# Antibody variants against an HTH arsR-type domain

The target is an HTH arsR-type domain-containing protein from the Terrabacteria group.

Target sequence (residues written without a prefix): MSEWTFLTNHAQVLLCIFRNGRLTAREIAEIVGITERAVQRILDDLENAGYISRFRDGRKNRYEIHQELPMRHPAQRGRAIKDILELLTMPYL

Starting antibody Fv (heavy chain H:, light chain L:, each numbered sequentially): VH: EVQLVQSGAEVKKPGESLKISCKGSGYTSTSYVTGWVRQMPGKGLEWMGLIDPSFGTTEYSPSFQGQVTISADKSITTAYLQWSSLKASDTAMYYCARRGILIRERKVSWGQGTLVTVSS VL: DIVMTQTPLSSPVTLGQPASISCRSSQSLLDIYLLEPLSWLQQRPGQPPRLLIYEASNRASGVPDRFSGSGAGTDFTLKISRVEAEDVGVYYCMQTLQLPLTFGGGTKVEIK

This is the structural model for those sequences.
């Protein structure tokens, strides 16, 4: 990607699992345009910061997003992450 | 619980203007998108367009572009659908539908409908 | 525009028997997140539409489990396992992949 975008890859990965919790890391990597290894590192970051929990559901991982947690930057800390996640993935009607 | 209440039925003559409303009730502190749907007598549903009042952006179905105006007043949680010059073919039931930002599925609400009758 | 084609136009059903409604789209509805943004609406006589199914197969809150949705790509199905008197009405599919949003022509379910 030669030009900047508004969202970090952490936000993009979080949006993917928020929208479709059945995506594999490979599928997330293809959607975001990064490597599978980068996706796994981002998932680790999100889990370590408390934004997600990973569970096993048989042979596959499942994700729970802790949507009520605040945004990380002090300028937006008054807003929960769910506000931006729903806004950016809201289907038409 | 969010409820959508539309303005009452209208009987109009061709050439008259009309503005109908869709007001949300119940508490909400979040952005929402309001869409309008037409149902002509005995016919199916037709999507007319939508408005996101947070950014003031509107999108119209090509069939309705230039035929109606969709607007909103964010301060009273109300969306509007208006015609500058009604035609007899505008006789229909008009529904609003709203999607909030919180939890995708349970924020899709429909208004009760506004019957618009245009006849000479 | 994505054209949505429903069959049948009318589905008379004996109480307690199953009903099946087909919806076909003129192009694949698979979105970038690998979801199928296909909804089913129910409109009972004299009432506004009501969401039954979203994302092809997920029942909306308060919808009985006798309603099920399935399908992918261009072919989608709504099934009612045991039709009850309250299920009489018109059912619409609707795609929410892209603007303009478009509906199928509707299927009338009625008791024979």
């Amino acid at each position: 990607m030669s030009e900047w975008t508004f969202l970090t890859n952490h936000a993009q990965v979080l949006l993917c699992i928020f929208r479709n919790g059945r995506l594999t890391a490979r599928e997330i990597a293809e959607i975001v345009g990064i490597t599978e290894r980068a996706v796994q590192r981002i998932l680790d970051d999100l889990e370590n910061a408390g934004y997600i929990s990973r569970f096993r559901d048989g042979r596959k991982n499942r994700y729970e997003i802790h949507q009520e947690l605040p945004m990380r930057h002090p300028a937006q800390r008054g807003r929960a992450i769910k506000d931006i996640l729903e806004l950016l993935t809201m289907p038409y009607l | 619980e969010v409820q959508l209440v539309q303005s009452g039925a209208e009987v109009k003559k061709p050439g008259e203007s009309l503005k109908i409303s869709c007001k949300g009730s119940g508490y909400t502190s979040t952005s929402y998108v309001t869409g309008w749907v037409r149902q002509m007598p005995g016919k199916g549903l037709e999507w007319m367009g939508l408005i996101d009042p947070s950014f003031g952006t509107t999108e119209y179905s090509p069939s309705f572009q230039g035929q109606v105006t969709i607007s909103a007043d964010k301060s009273i949680t109300t969306a509007y659908l208006q015609w500058s010059s009604l035609k007899a073919s505008d006789t229909a039931m008009y529904y609003c539908a709203r999607r909030g930002i919180l939890i995708r599925e349970r924020k899709v609400s429909w208004g009760q409908g506004t019957l618009v009758t245009v006849s000479s | 525009d994505i054209v949505m084609t429903q069959t049948p136009l009318s589905s008379p059903v004996t109480l307690g028997q199953p009903a099946s409604i087909s919806c076909r789209s003129s192009q694949s509805l698979l979105d970038i997140y690998l979801l199928e943004p296909l909804s089913w609406l129910q409109q009972r006589p004299g009432q506004p539409p009501r969401l039954l199914i979203y994302e092809a197969s997920n029942r909306a809150s308060g919808v009985p489990d006798r309603f099920s949705g399935s399908g992918a790509g261009t072919d989608f199905t709504l099934k009612i396992s045991r039709v009850e008197a309250e299920d009489v009405g018109v059912y619409y599919c609707m795609q929410t992949l892209q603007l303009p949003l478009t509906f199928g022509g509707g299927t009338k379910v009625e008791i024979k």

All structures and binding outcomes here are computed by a model, and none has been measured.

## 1. L:Y33M

Q: In CDR-L1, L:Y33 rests against target C16 and R19 and makes a backbone hydrogen bond to N20. What happens with methionine there?

A: Predicted binding is far weaker, so the start remains the working design. The model cannot place this variant reliably. Perhaps a flexible chain is a poor substitute for tyrosine's broad, rigid ring.

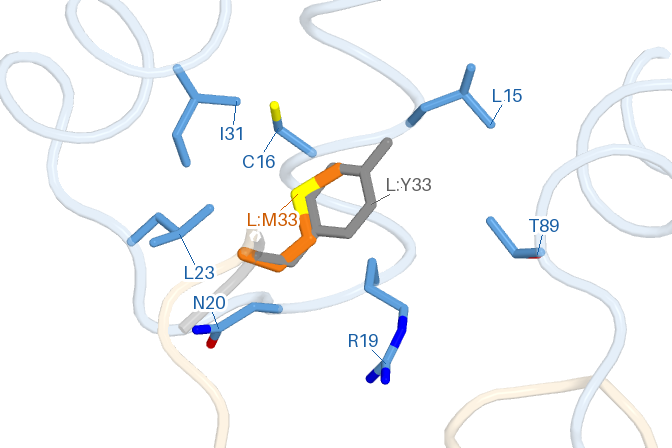
L:Y33M near C16, R19 and N20, with the old side chain gray, the new one orange and target residues blue. In every panel, a dashed line is a polar contact in that particular model; only those that persist from model to model count as bonds in the text.

## 2. L:Y33E

Q: The same tyrosine lies against the positively charged R19. How does a negative glutamate fare?

A: It comes out far behind in the prediction and is dropped. No dependable pose emerges, suggesting that an opposite charge cannot replace the ring.

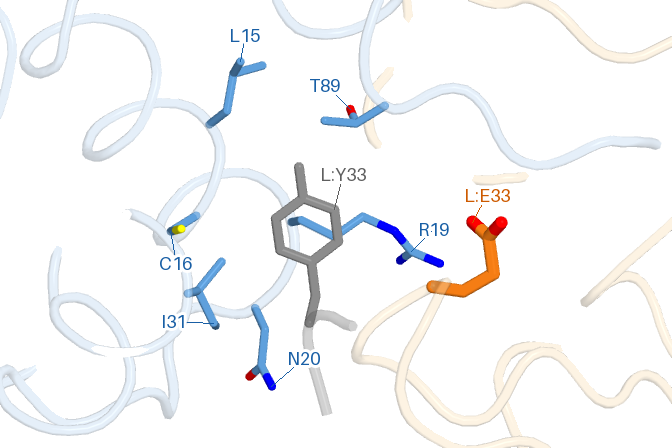
L:Y33E laid onto the earlier design's pose, near C16, R19 and N20.

## 3. H:R104M

Q: H:R104 in CDR-H3 has no lasting contact with the target. Does exchanging it for neutral methionine matter?

A: The mutation is predicted to be harmless but brings no gain, so arginine stays. Methionine finds no steady partner either, which probably explains the indifference.

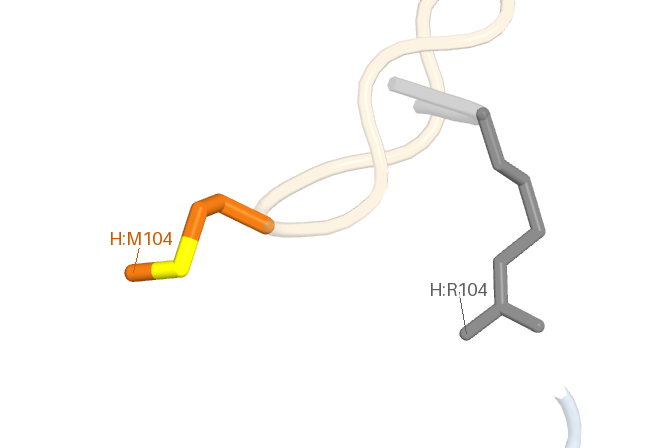
H:R104M with the old binder laid onto the new pose and no target residue close enough to draw.

## 4. H:I103A

Q: Its neighbor H:I103 also lacks a steady contact. What if it shrinks to alanine?

A: Predicted binding is about the same, and the working design stands. Alanine only grazes E86, so bulk here seems to contribute little.

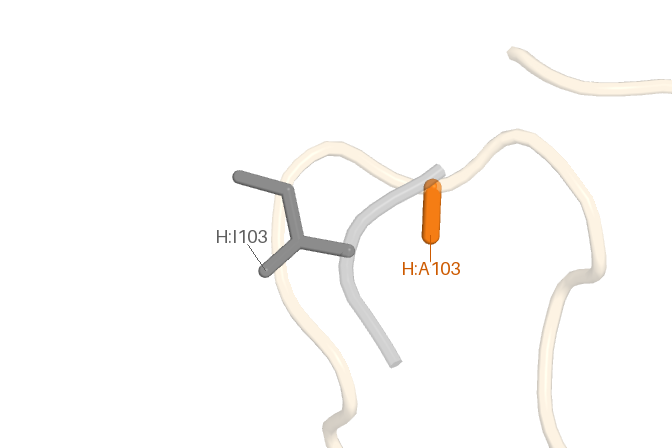
H:I103A with the old binder laid onto the new pose and no target residue in drawing range.

## 5. L:D31Y + L:L35Q

Q: In CDR-L1, L:D31 forms a salt bridge with R19, while L:L35 leans on R19 and N20. What do tyrosine and glutamine do in their places?

A: By the model, this variant is far less likely to bind, and it is set aside. Its pose is uncertain. Removing the negative charge and a nonpolar contact could each unsettle the site around R19, but their effects cannot be separated.

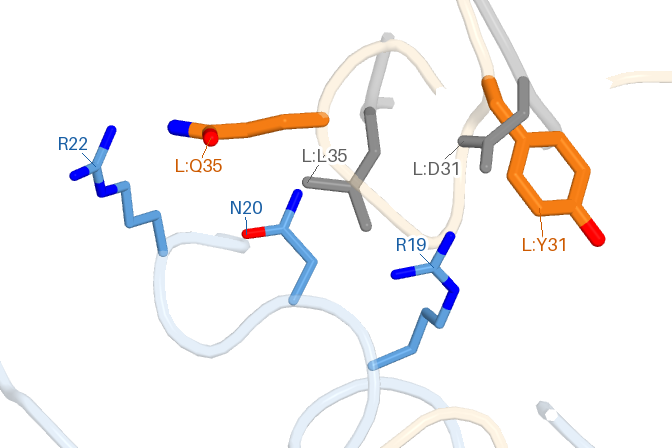
L:D31Y + L:L35Q laid onto the earlier design's pose, beside R19, N20 and R22.

## 6. H:L102M + L:L35D

Q: H:L102 in CDR-H3 brushes E86, and L:L35 sits against R19 and N20. What follows when they become methionine and aspartate?

A: The pair is expected to hurt and is not kept. Methionine has no steady contact, and aspartate hardly reaches R19 and N20. Leucine's packing may be worth more than another acid near R19, though the heavy-chain mutation could contribute.

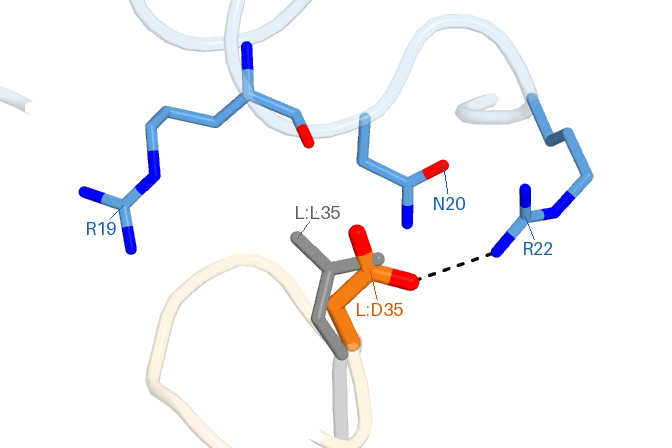
L:L35D beside R19, N20 and R22.

## 7. H:D52R

Q: H:D52 in CDR-H2 makes no consistent target contact. What does reversing its charge with arginine do?

A: Predicted binding is stronger, and this variant becomes the working design. The pose shifts, and arginine lightly touches M90 and P91. Such faint contacts explain little, so the benefit may lie in how the antibody now sits.

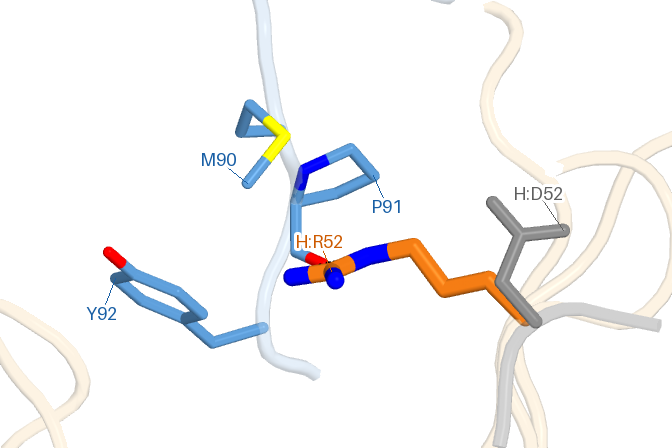
H:D52R near M90, P91 and Y92, with the old binder laid onto the new pose.

## 8. H:R52T + L:Q98V

Q: H:R52 now skims M90 and P91, and L:Q98 in CDR-L3 skims Y92. How do the shorter, branched threonine and valine compare?

A: They come out behind in the prediction, and neither is retained. Threonine just reaches M90, and valine still grazes Y92. The pose moves, and H:S31 loses a hydrogen bond to E86. That loss may matter, but it cannot be assigned to either mutation.

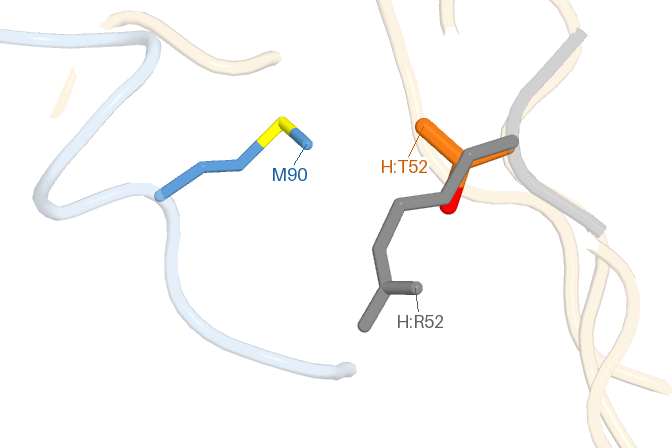
H:R52T near M90, with the old binder laid onto the new pose.

## 9. H:R52L

Q: M90 and P91, which H:R52 lightly touches, are both nonpolar. What about leucine at this position?

A: The mutation is predicted to be harmful, so arginine stays. In a shifted pose, leucine, H:F55 and H:I101 all press on M90, while L:Y33 loses contact with I31. Arginine may support an overall placement that counts for more than extra packing on M90.

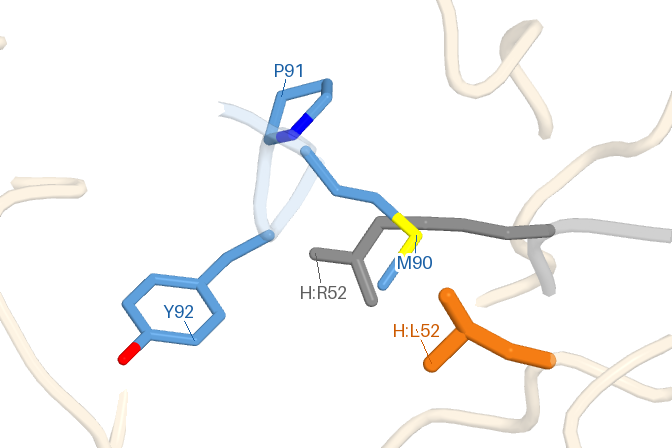
H:R52L beside M90, P91 and Y92.

## 10. H:V33F + H:R99N

Q: In the working design, H:V33 of CDR-H1 scarcely meets P91, and H:R99 of CDR-H3 scarcely meets P91 and L93. What if the first grows to phenylalanine and the second shrinks to asparagine?

A: This variant is more likely to bind, by the model, and both mutations join the working design. Phenylalanine lies against P91 and asparagine against Y92. H:S54 gains a hydrogen bond to E86, and framework H:W110 meets L93. The positive H:R106 is no longer close to R19, though L:L35 also loses its contact there. Aromatic rings often stack well on proline, so a closer fit to the target's tail is plausible, with neither mutation tested alone.

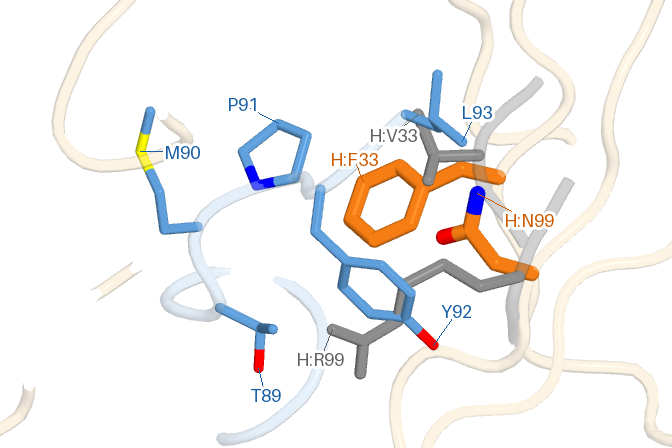
H:V33F + H:R99N along T89, M90, P91, Y92 and L93.

## 11. L:Y33L

Q: L:Y33 still contacts C16 and R19, with its backbone bond to N20. How does leucine, nonpolar but ringless, perform?

A: It falls far behind in the prediction, and tyrosine remains. Leucine keeps those contacts and adds I31, but the salt bridge from L:D31 to R19 disappears. The ring may help hold R19 in position for that bridge, which would also fit the methionine and glutamate results.

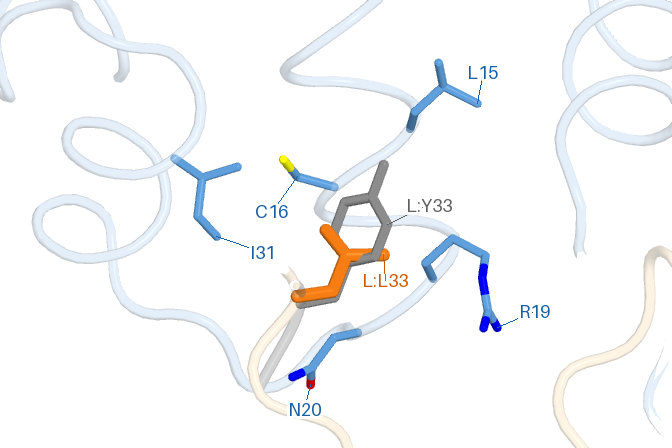
L:Y33L among L15, C16, R19, N20 and I31.

## 12. L:D31Y + L:N58W

Q: L:D31 pairs with the charge of R19, and L:N58 in CDR-L2 brushes R22. What happens when both become aromatic?

A: Predicted binding is much weaker, and the pair is discarded. Tyrosine rests on R19 and tryptophan on R22. R19 regains contact with L:L35 and a salt bridge with L:E55, but the like charge of H:R106 comes close again. Losing the L:D31 bridge is a likely cause, as in variant 5, although L:D31Y has a companion mutation both times.

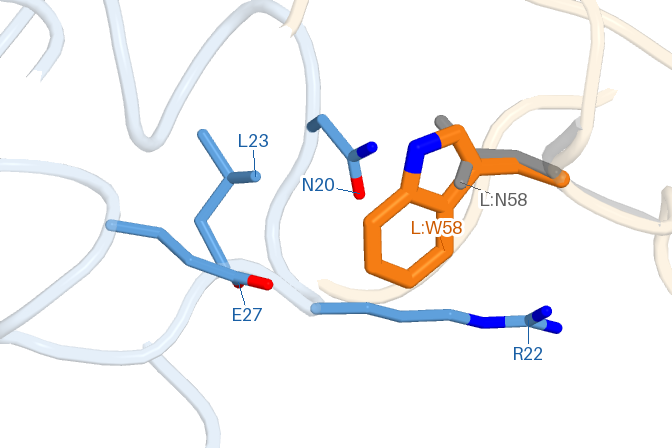
L:N58W near N20, R22, L23 and E27, with the old binder laid onto the new pose.

## 13. H:G100Y + L:T96M

Q: H:G100 in CDR-H3 grazes Y92, and L:T96 in CDR-L3 sits against it. What do the larger tyrosine and methionine bring?

A: The variant comes out about level in the prediction and is not adopted. Tyrosine finds no steady contact, while methionine stays against Y92. H:F33 adds contact with T89, and H:R52 hydrogen-bonds to the L87 backbone, so new contacts alone need not signal a predicted gain.

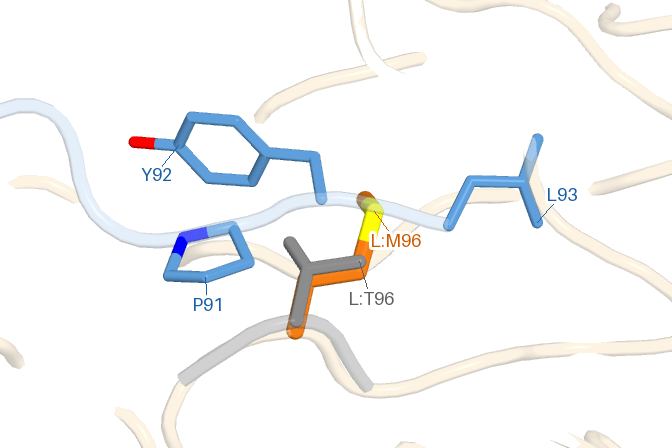
L:T96M beside P91, Y92 and L93.

## 14. H:L102T + L:L101N

Q: H:L102 now nestles among F18, Q67, K82, L85 and E86, with a backbone hydrogen bond to Q67. L:L101 in CDR-L3 contacts Y92 and L93. What if both leucines turn polar?

A: Predicted binding hardly changes, and the leucines stay. Threonine touches only Q67, while asparagine keeps Y92 and hydrogen-bonds to the L93 backbone. H:N99, H:W110 and L:L99 lose their packing on the tail, but H:L50 meets Y92 and H:R52 bonds to the E86 backbone. These gains may offset the losses.

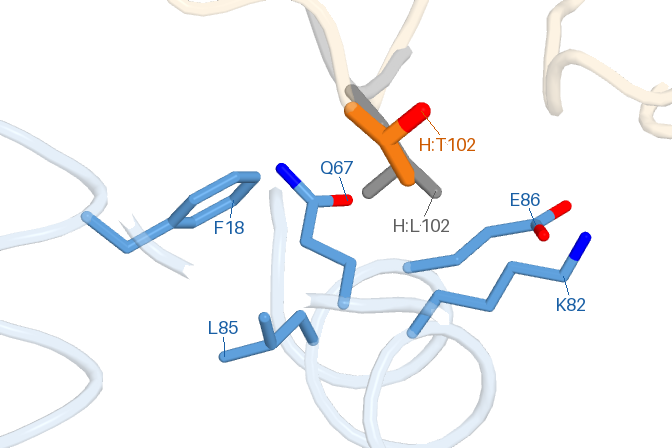
H:L102T with F18, Q67, K82, L85 and E86.

## 15. L:P37L + L:T96S

Q: L:P37 in CDR-L1 has no stable target contact, and L:T96 lies against Y92. How do leucine and serine fare there?

A: Together they are expected to help, and both enter the working design. Leucine just touches R19, serine keeps the Y92 contact, and H:R106 moves near R19 despite their like charges. These contacts do not explain the gain. Replacing proline might relax the loop, or serine might fit more easily.

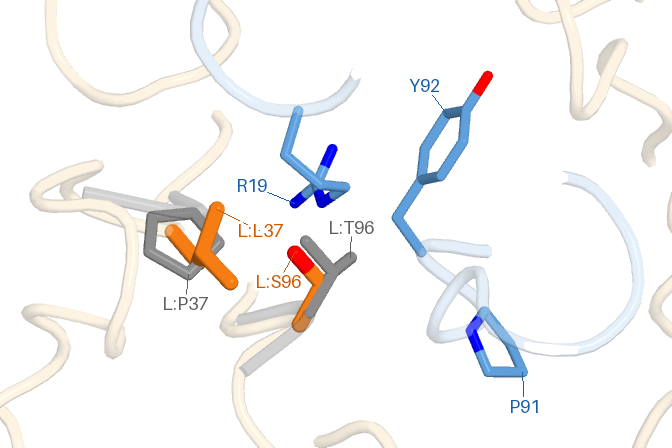
L:P37L + L:T96S with R19, P91 and Y92.

## 16. L:L99I

Q: L:L99 in CDR-L3 rests on M90. Does its isomer, isoleucine, make a difference?

A: It is predicted to be neutral, leaving the working design unchanged. Isoleucine contacts P91 instead, and H:W47 picks up L93. One nonpolar arrangement seems about as suitable as the other.

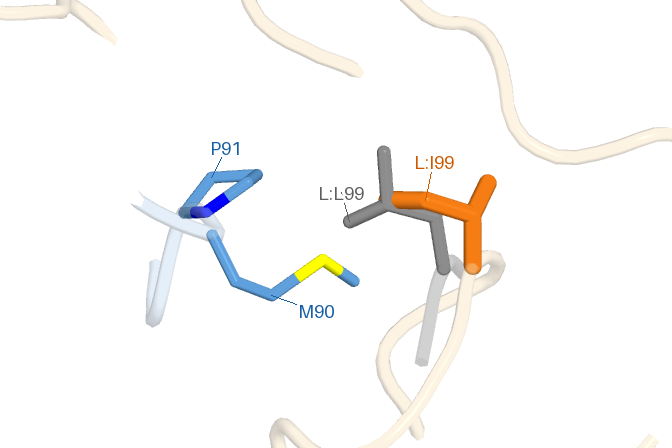
L:L99I beside M90 and P91.

## 17. H:F55Y + L:Y33E

Q: H:F55 in CDR-H2 lies on E86 and L87, while L:Y33 contacts C16 and R19 and has a backbone bond to N20. What results from tyrosine at the first and glutamate at the second?

A: The variant is far less likely to bind, by the model, and is not kept. The new tyrosine retains only L87. Glutamate keeps the N20 bond and both touches and salt-bridges R19, but loses C16. Given variant 2, the missing light-chain ring is the likelier cause, though H:F55Y may contribute.

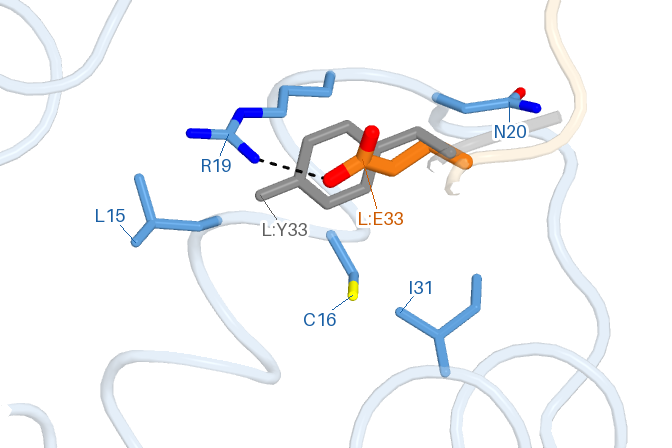
L:Y33E among L15, C16, R19, N20 and I31.

## The best design and what the target wants

Variant 15 is the best overall and comes out far ahead of the start in the prediction, with a confidently modelled interface. It carries H:V33F + H:D52R + H:R99N + L:P37L + L:T96S.

Final sequence: VH: EVQLVQSGAEVKKPGESLKISCKGSGYTSTSYFTGWVRQMPGKGLEWMGLIRPSFGTTEYSPSFQGQVTISADKSITTAYLQWSSLKASDTAMYYCARNGILIRERKVSWGQGTLVTVSS VL: DIVMTQTPLSSPVTLGQPASISCRSSQSLLDIYLLELLSWLQQRPGQPPRLLIYEASNRASGVPDRFSGSGAGTDFTLKISRVEAEDVGVYYCMQSLQLPLTFGGGTKVEIK

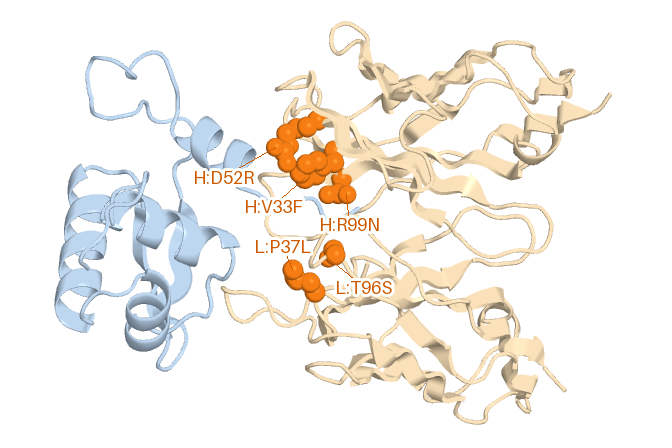
The whole final complex, with the target pale blue, the binder pale orange and side chains that differ from the start as orange spheres.

Around C16, R19 and N20, the predictions favor tyrosine at L:33, aspartate at L:31 and leucine at L:35, with L:L34 covering nearby L23 and E27. The evidence is firmest for the tyrosine, since L:31 and L:35 change only in pairs and L:34 is untested.

Along the tail from T89 to L93, they favor arginine at H:52, which hydrogen-bonds to the T89 backbone in the final model. They also favor phenylalanine at H:33 against P91 together with asparagine at H:99 against Y92, and serine at L:96 together with leucine at L:37. Nonpolar residues, including H:V108, H:W110 and L:L101, surround L93. Nearby, E86 takes hydrogen bonds from H:S31 and H:S54 and packing from H:F55, H:I101 and H:L102.

The model tolerates the single mutations tried at H:103, H:104 and L:99, and the paired ones at H:100 with L:96 and H:102 with L:101. It argues against trading the L:Y33 ring for an aliphatic or acidic side chain, against leucine in place of H:R52 and, less certainly, against giving up the L:D31 salt bridge or making L:35 polar.